# Side-chain substitutions in a minibinder against a Paenibacillus DUF1572 protein

The target is a DUF1572 family protein from Paenibacillus.

Target sequence: MKYEFHREWLTKKFEEIRRRLLKAIDQLNEQQLNWVPSASVQSIPSILRHIEDNIMIRVRNSILLEELACDRRSLLEQAHMTKEEAIDLVDRNMLLIINVLNDVSDETLEQLQEVRGKLRSNLDMLHQCAAHYSEHMGQVFYLAKLSLGDSYHTTSV

Starting binder sequence: SNLANLSREEYIELREQIQEAYRSHREARDAHRARFGPDPDDPIEQAFARIENQLNWLDDLLQ

The predicted pose of the binder on its target:
Amino acid sequence: MKYEFHREWLTKKFEEIRRRLLKAIDQLNEQQLNWVPSASVQSIPSILRHIEDNIMIRVRNSILLEELACDRRSLLEQAHMTKEEAIDLVDRNMLLIINVLNDVSDETLEQLQEVRGKLRSNLDMLHQCAAHYSEHMGQVFYLAKLSLGDSYHTTSV
Amino acid sequence: SNLANLSREEYIELREQIQEAYRSHREARDAHRARFGPDPDDPIEQAFARIENQLNWLDDLLQ
Repeated sequence: MKYEFHREWLTKKFEEIRRRLLKAIDQLNEQQLNWVPSASVQSIPSILRHIEDNIMIRVRNSILLEELACDRRSLLEQAHMTKEEAIDLVDRNMLLIINVLNDVSDETLEQLQEVRGKLRSNLDMLHQCAAHYSEHMGQVFYLAKLSLGDSYHTTSV
Repeated sequence: SNLANLSREEYIELREQIQEAYRSHREARDAHRARFGPDPDDPIEQAFARIENQLNWLDDLLQ
């Protein structure tokens, strides 16, 4: 396939994001997971739901051409998330992207989507997703580190 | 990305996280170039350039 290098690299990157997010979440009890630092700082559940919403727009809608769901999740972003819900969210969303990378055609990867007024290929957008979710993963690690202090274990391995 | 409300300390921490992503994508770009030659139109080149621009932007904000 023309983009085999990209599919393989991105698959490993999203598997790493999945693994590291799960490792961070595993260290937290539910009170720590649901901690809201301040009105101006996103909680871990809010960050995870933002990642899911971004995947819904950029992958489900723009690549798989699924209709956008009427989504009440924005009203529920402040609602309690169990550890099981957080784990399930991370798993299903990262595995969705990995399945896209393995299953869609080269022609689908070449198709264009509109991002902030510019056209970008689906493959370009998947690279942007990898970087963007790595940034959000770092925000999750920062919040976990604030909650755990010296008890926090780095996720890089 | 919702960066508007970050403190200076949060900006510094975010930069370190973006720097990790930068190094990761740079390694991918370099491996791709070694295998297929440089290609400025390849998506990995464009993605890397945007990540590099994010780092430069954050450096400007940190003063």

Every structure and binding outcome described here comes from computation, and none from experiment.

## The first helix beside target Trp9

The first step is A28L. Binder Ala28, in the first helix, rests against the indole ring of target Trp9. The result is a large predicted loss, and the starting design remains the parent sequence. With leucine in place, the model cannot dock the binder reliably. The helix probably lies too close to Trp9 to admit a larger side chain.

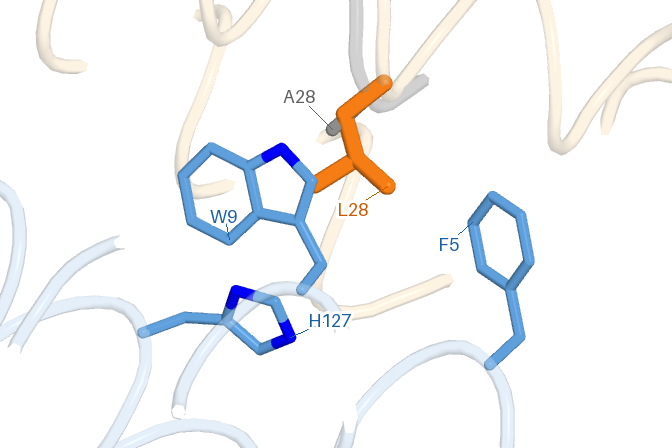
A28L near target Phe5, Trp9 and His127, with the old side chain in gray, the new one in orange and target residues in blue. The close-ups each come from a single predicted structure, whose polar contacts are dashed; only those that persist from model to model count as bonds in the text.

One turn earlier comes H25Y. Binder His25 lies against target Trp9 and forms a hydrogen bond with target His127. This variant is more likely to bind, by the model, and becomes the parent sequence. Tyr25 keeps the Trp9 contact, lies against His127, and hydrogen-bonds to both its side chain and its backbone. The larger, less polar ring plausibly fills this aromatic patch better than histidine does.

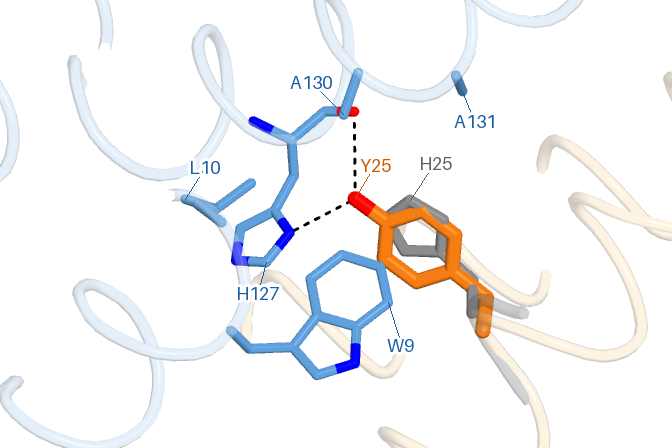
H25Y with target Trp9, Leu10, His127, Ala130 and Ala131.

## Both helices around target Glu135 and Tyr142

The next step pairs E13A with Q54R. Binder Glu13 touches target Tyr142 and forms a salt bridge with target Lys145, while Gln54, in the binder's second helix, hydrogen-bonds to target Glu135. The pair gives a predicted gain, and both substitutions are carried forward. Ala13 gives up the salt bridge but stays against Tyr142, and Arg54 forms a new one with Glu135. A positive charge should suit that carboxylate, although its contribution cannot be separated from the alanine's.

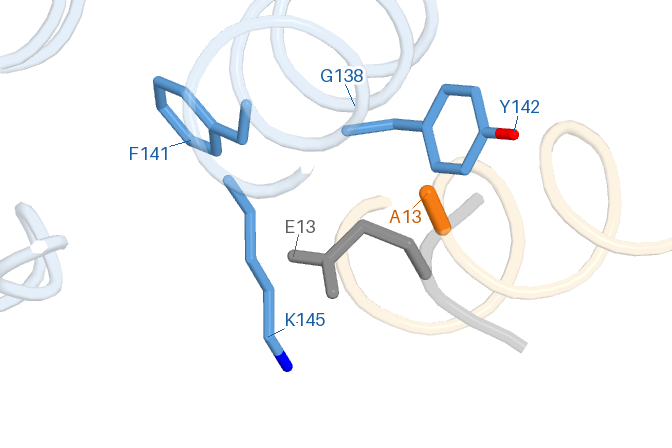
E13A with target Gly138, Phe141, Tyr142 and Lys145.

L14I, Q17G and D59N follow together. Binder Leu14 contacts target Glu135 and Gln139, Gln17 contacts target Gly138 and Phe141, and Asp59 has no lasting partner. The variant scores above the parent sequence and replaces it. Ile14 only grazes Gln139, Gly17 sits lightly over the target from Ser134 to Gln139, and Asn59 stays clear. The binder shifts, bringing its Ile12 and Glu16 against target Tyr142 and moving its Glu10 from that ring to target Ser40. Removing a side chain at position 17 may let the helix settle differently, but no substitution is isolated.

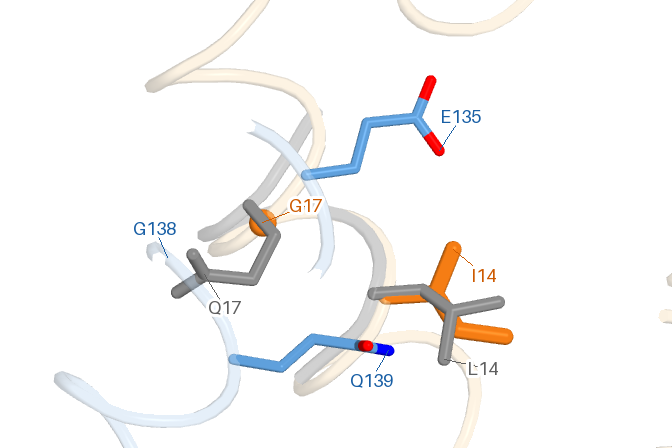
Q17G and L14I with target Glu135, Gly138 and Gln139, the old binder superimposed on the new pose.

Another step combines E16D, I18H and H32D. In the binder, Glu16 touches target Tyr142, Ile18 touches target Glu135, and His32 touches target Phe5. Together they are expected to hurt greatly, and none is kept. The pose moves, Asp16 leaves Tyr142, and Asp32 only brushes Phe5, although His18 hydrogen-bonds to Glu135. Short, charged aspartates are likely poor covers for aromatic rings, and the new bond evidently does not compensate.

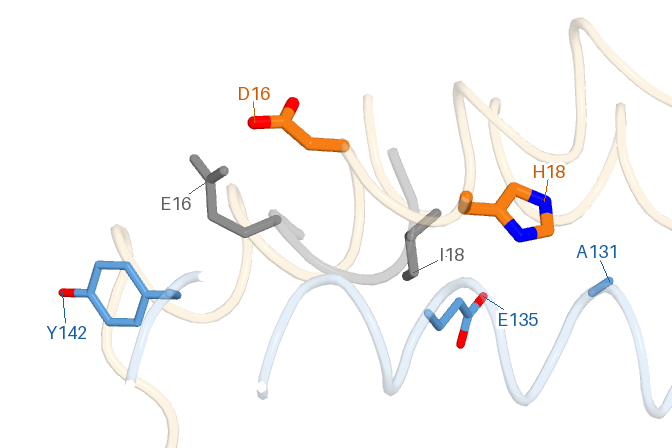
I18H and E16D with target Ala131, Glu135 and Tyr142.

## The patch between target Phe5 and Ala131

Y25F removes the hydroxyl from binder Tyr25, which now contacts target Trp9, His127, Ala130 and Ala131 and hydrogen-bonds to His127. Predicted binding is essentially unchanged, so the parent sequence keeps tyrosine. Phe25 touches the same residues without the hydrogen bonds, suggesting that nonpolar contact matters more here than the hydroxyl.

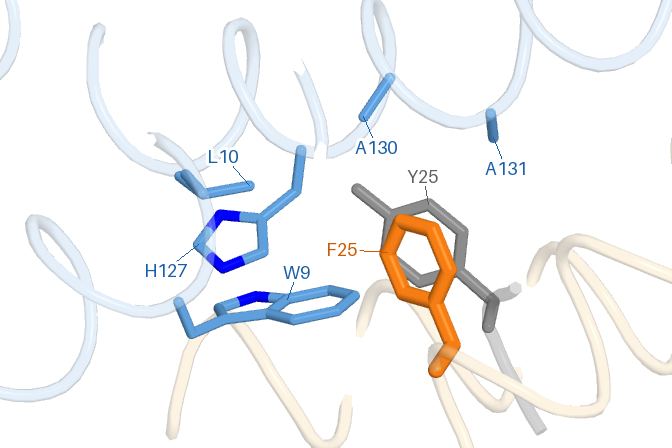
Y25F with target Trp9, Leu10, His127, Ala130 and Ala131.

S24I and Y25Q then alter that tyrosine along with its neighbor, binder Ser24, which touches and hydrogen-bonds to target Lys13. This variant is a much poorer predicted binder and is set aside. Ile24 still meets Lys13 but cannot form the bond, and Gln25 holds no stable contact. Leaving the nonpolar patch uncovered is a plausible cause, though the lost serine may contribute.

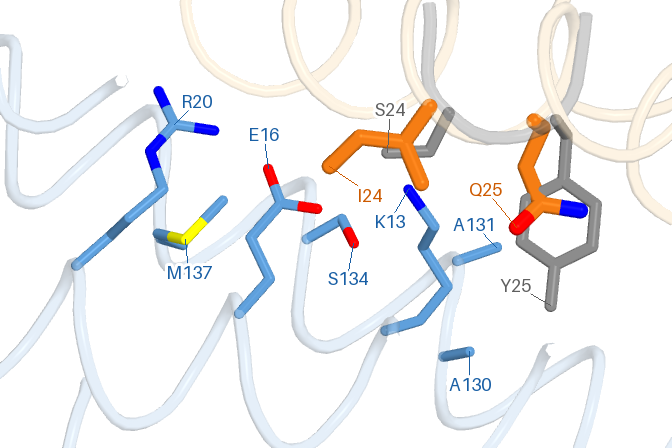
Y25Q and S24I with target Lys13, Glu16, Arg20, Ala130, Ala131, Ser134 and Met137.

The following step makes H32V, I44N and R50Y. Binder His32 touches target Phe5, and Ile44 sits among target Phe5, His6 and His127. Binder Arg50 lies near target Arg120, contacts Gln128 and forms a salt bridge with Asp124. The variant scores far below the parent sequence, which stands. No dependable complex emerges. A polar asparagine among the rings and the removal of the salt bridge could each be responsible, as could valine, which favors helices only weakly.

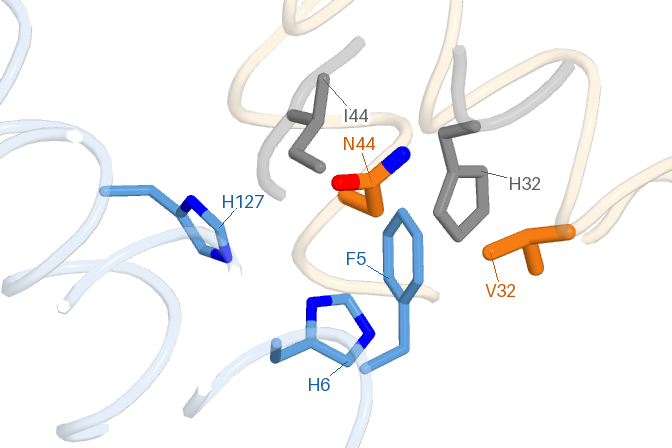
I44N and H32V with target Phe5, His6 and His127.

## The first helix near target Val41 and Tyr142

E9L and A13P change the start of the first helix, where binder Glu9 skims target Ser38 and Val41, and Ala13 rests on target Tyr142. The model finds this variant much less likely to bind, and it is dropped. Its placement on the target is uncertain. Proline is the likelier cause, since it lacks the amide hydrogen needed within a helix, but the leucine is not tested alone.

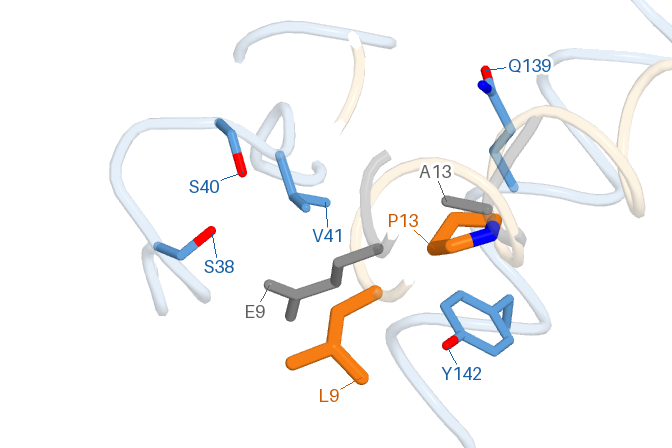
A13P and E9L with target Ser38, Ser40, Val41, Gln139 and Tyr142, the variant overlaid on the parent's pose.

E10I replaces the binder glutamate that touches target Ser40 and Val41. It scores level with the parent sequence and is not adopted. Ile10 reaches target Val41, Tyr142 and Leu143, a suitably hydrophobic setting, but binder Ile12 and Glu16 come away from Tyr142. The contacts gained and lost may cancel.

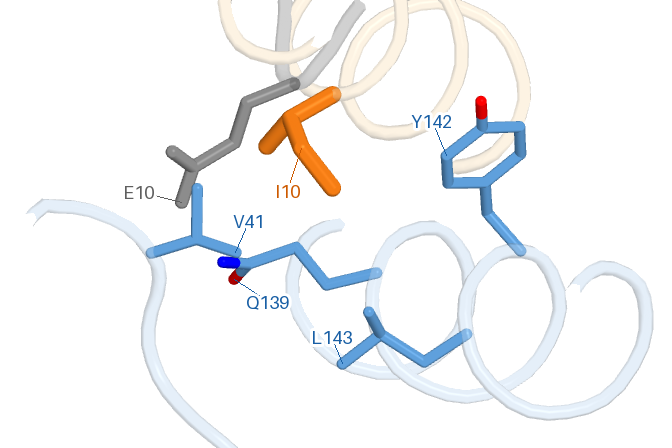
E10I with target Val41, Gln139, Tyr142 and Leu143, the old binder superimposed on the new pose.

E16P acts on binder Glu16, which lies along target Tyr142. A large predicted loss follows, and glutamate stays. The model settles on no trustworthy binding mode, most likely because proline distorts the middle of the helix that supplies much of the interface.

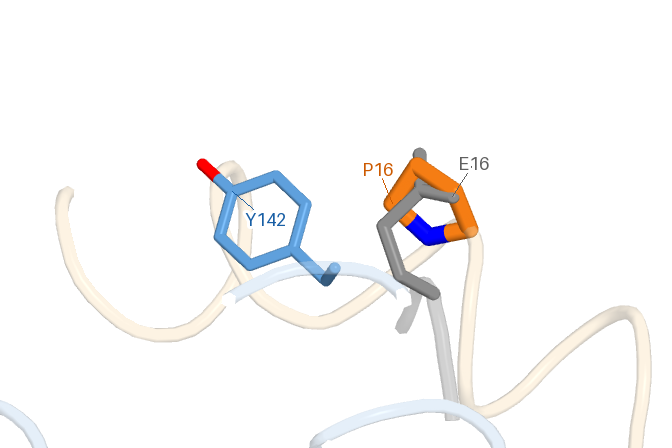
E16P with target Tyr142, the variant overlaid on the parent's pose.

## Polar contacts around the interface

R35N, D42Q and R54T are made in one step. Binder Arg35 is marginally in contact with target Phe5, Asp42 in the connecting loop hydrogen-bonds to target His6, and Arg54 pairs with target Glu135. The combination is expected to hurt severely and is discarded. The binder has no well-defined position. Threonine cannot replace the salt bridge, and glutamine may disturb the loop's hydrogen bond, but their separate effects are unknown.

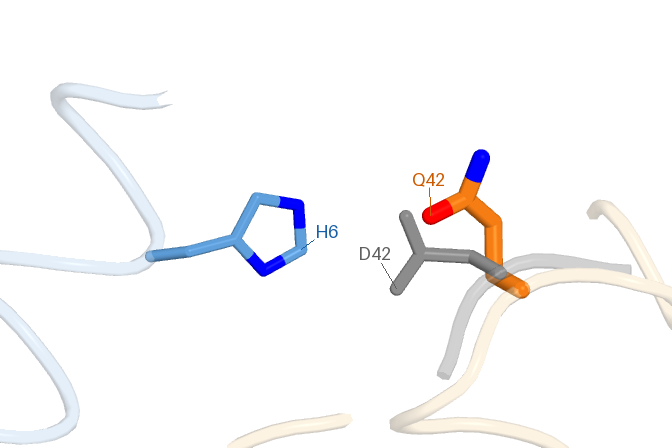
D42Q with target His6.

Next are E9R and E20Q. Binder Glu9 lies at the fringe near target Ser38 and Val41, whereas binder Glu20 forms a salt bridge with target Arg20 and touches Gly138 and Phe141. The variant is a poorer predicted binder, so both glutamates remain. Arg9 makes only glancing contact with Tyr142, and Gln20 retains only Phe141. Neutralizing the partner of Arg20 is a reasonable explanation, though binder Ile12 and Glu16 also lose Tyr142.

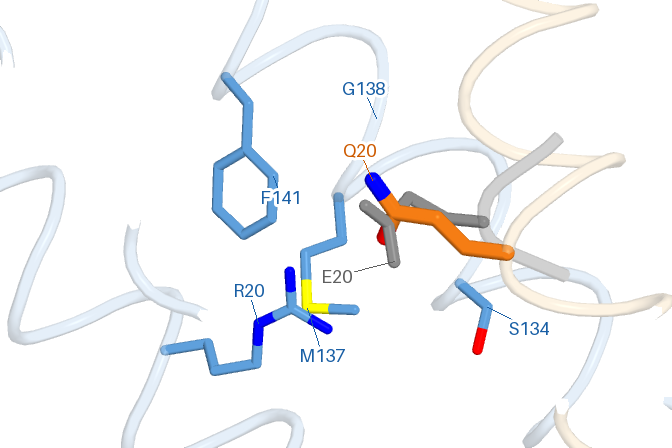
E20Q with target Arg20, Ser134, Met137, Gly138 and Phe141.

## The aromatic residues along the first helix

A28G and A31L alter the binder alanines that touch target Trp9 and Phe5, respectively. The model registers no real difference, and the parent sequence is retained. Gly28 lightly meets both rings, and Leu31 lies against Phe5. Position 31 appears to have room for leucine where position 28 does not, although opposing effects could be hidden in the pair.

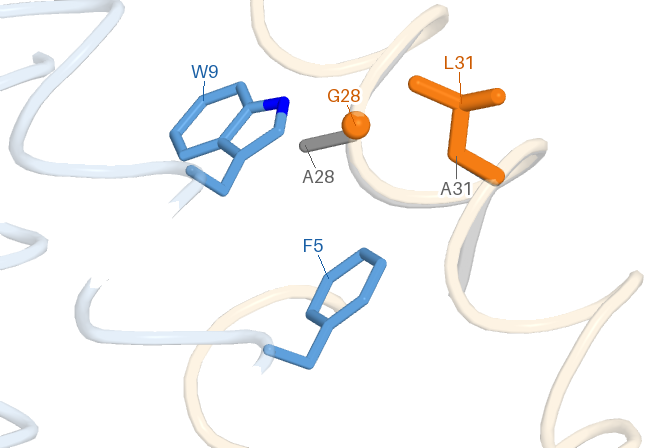
A28G and A31L with target Phe5 and Trp9.

A13D and E16D place aspartates at binder positions that both touch target Tyr142. This scores below the parent sequence and is not carried forward. Asp13 contacts target Gln139 and Tyr142, while Asp16 scarcely reaches Gly138 and Tyr142. The shorter side chain at position 16 probably covers the ring less well, and aspartates a turn apart may also destabilize the helix.

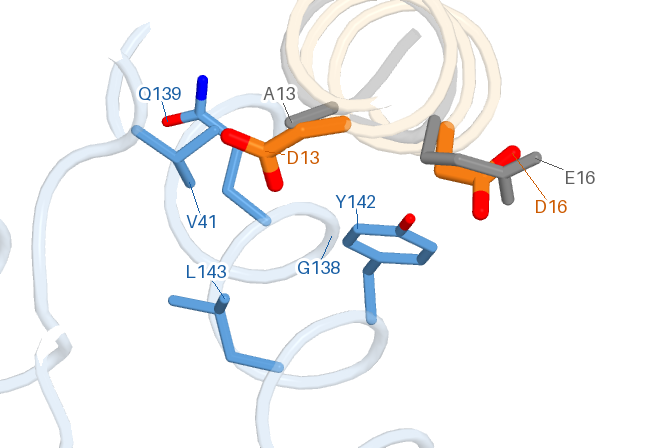
A13D and E16D with target Val41, Gly138, Gln139, Tyr142 and Leu143.

E10Y, S24L and H32L come together. Binder Glu10 touches target Ser40 and Val41, Ser24 hydrogen-bonds to target Lys13, and His32 touches target Phe5. By the model, the variant is far less likely to bind, and the parent sequence holds. Tyr10 keeps Val41, Leu24 meets Trp9 and Lys13 without a hydrogen bond, and Leu32 stays on Phe5. The binder shifts and its Ala31 loses Phe5. As with isoleucine earlier, bulk at position 24 may be unwelcome, but neither case isolates it.

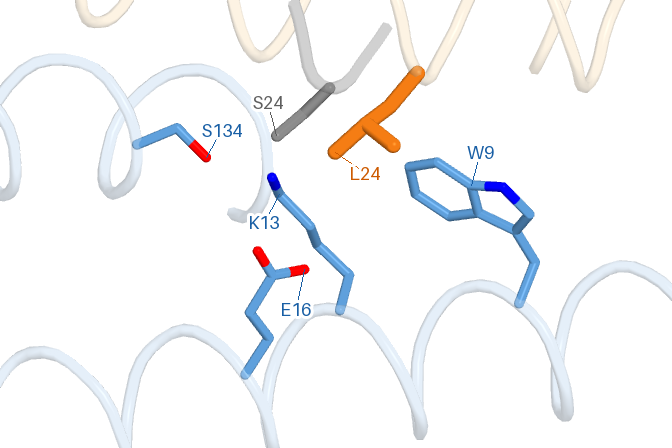
S24L with target Trp9, Lys13, Glu16 and Ser134.

Y25L returns to the binder tyrosine that spans target Trp9, His127, Ala130 and Ala131. It brings neither a clear predicted gain nor a loss, and tyrosine stays. Leu25 keeps only Trp9, while the pose shifts and binder Ile14 meets target Glu135 and Gln139. A hydrophobic side chain seems sufficient without a ring, though the remaining contacts do not fully explain this tolerance.

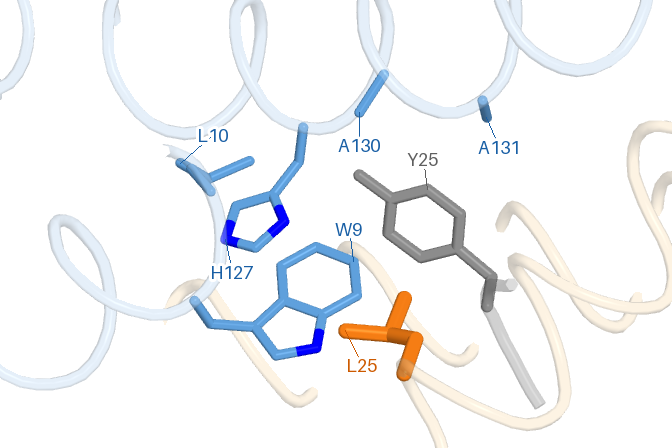
Y25L with target Trp9, Leu10, His127, Ala130 and Ala131.

## The interface as a whole

The best design is the parent sequence established in the fourth step, carrying E13A, L14I, Q17G, H25Y, Q54R and D59N. It is a far better predicted binder than the starting design, and its interface is modelled with confidence.

Final binder sequence: SNLANLSREEYIAIREGIQEAYRSYREARDAHRARFGPDPDDPIEQAFARIENRLNWLNDLLQ

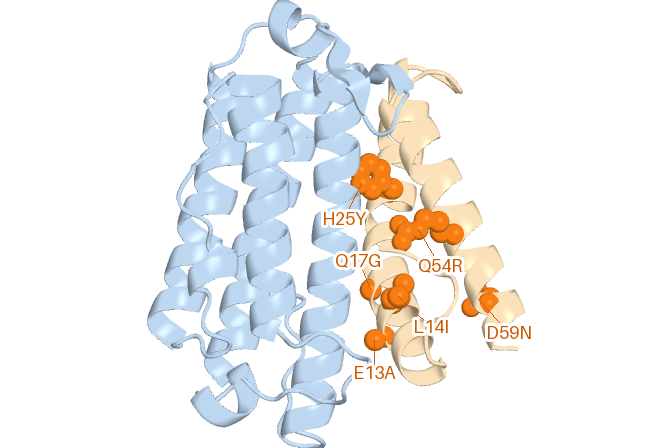
The final complex, with the target in pale blue, the binder in pale orange and the side chains that differ from the start as orange spheres.

The predictions favor a sizable hydrophobic residue at binder position 25, against target Trp9 and His127. Tyrosine, phenylalanine and leucine perform alike, and histidine scores below tyrosine. Position 28 should stay small, whereas position 31 appears more permissive. Toward target Tyr142, the favored helix presents Ile12, Ala13 and Glu16, with glycine at position 17, while position 10 accepts glutamate or isoleucine.

Evidence for the other contacts comes from combined substitutions and is less certain. It favors keeping binder His32 and Ile44 against target Phe5, and small polar Ser24 and loop Asp42 as partners for target Lys13 and His6. It also favors complementary charges, with binder Glu20 facing target Arg20, and binder Arg50 and Arg54 facing target Asp124 and Glu135. The predictions argue against proline within the first helix and bulk at position 28, and more tentatively against bulk at position 24, short polar or acidic side chains over the target's aromatic rings, and removal of those salt bridges.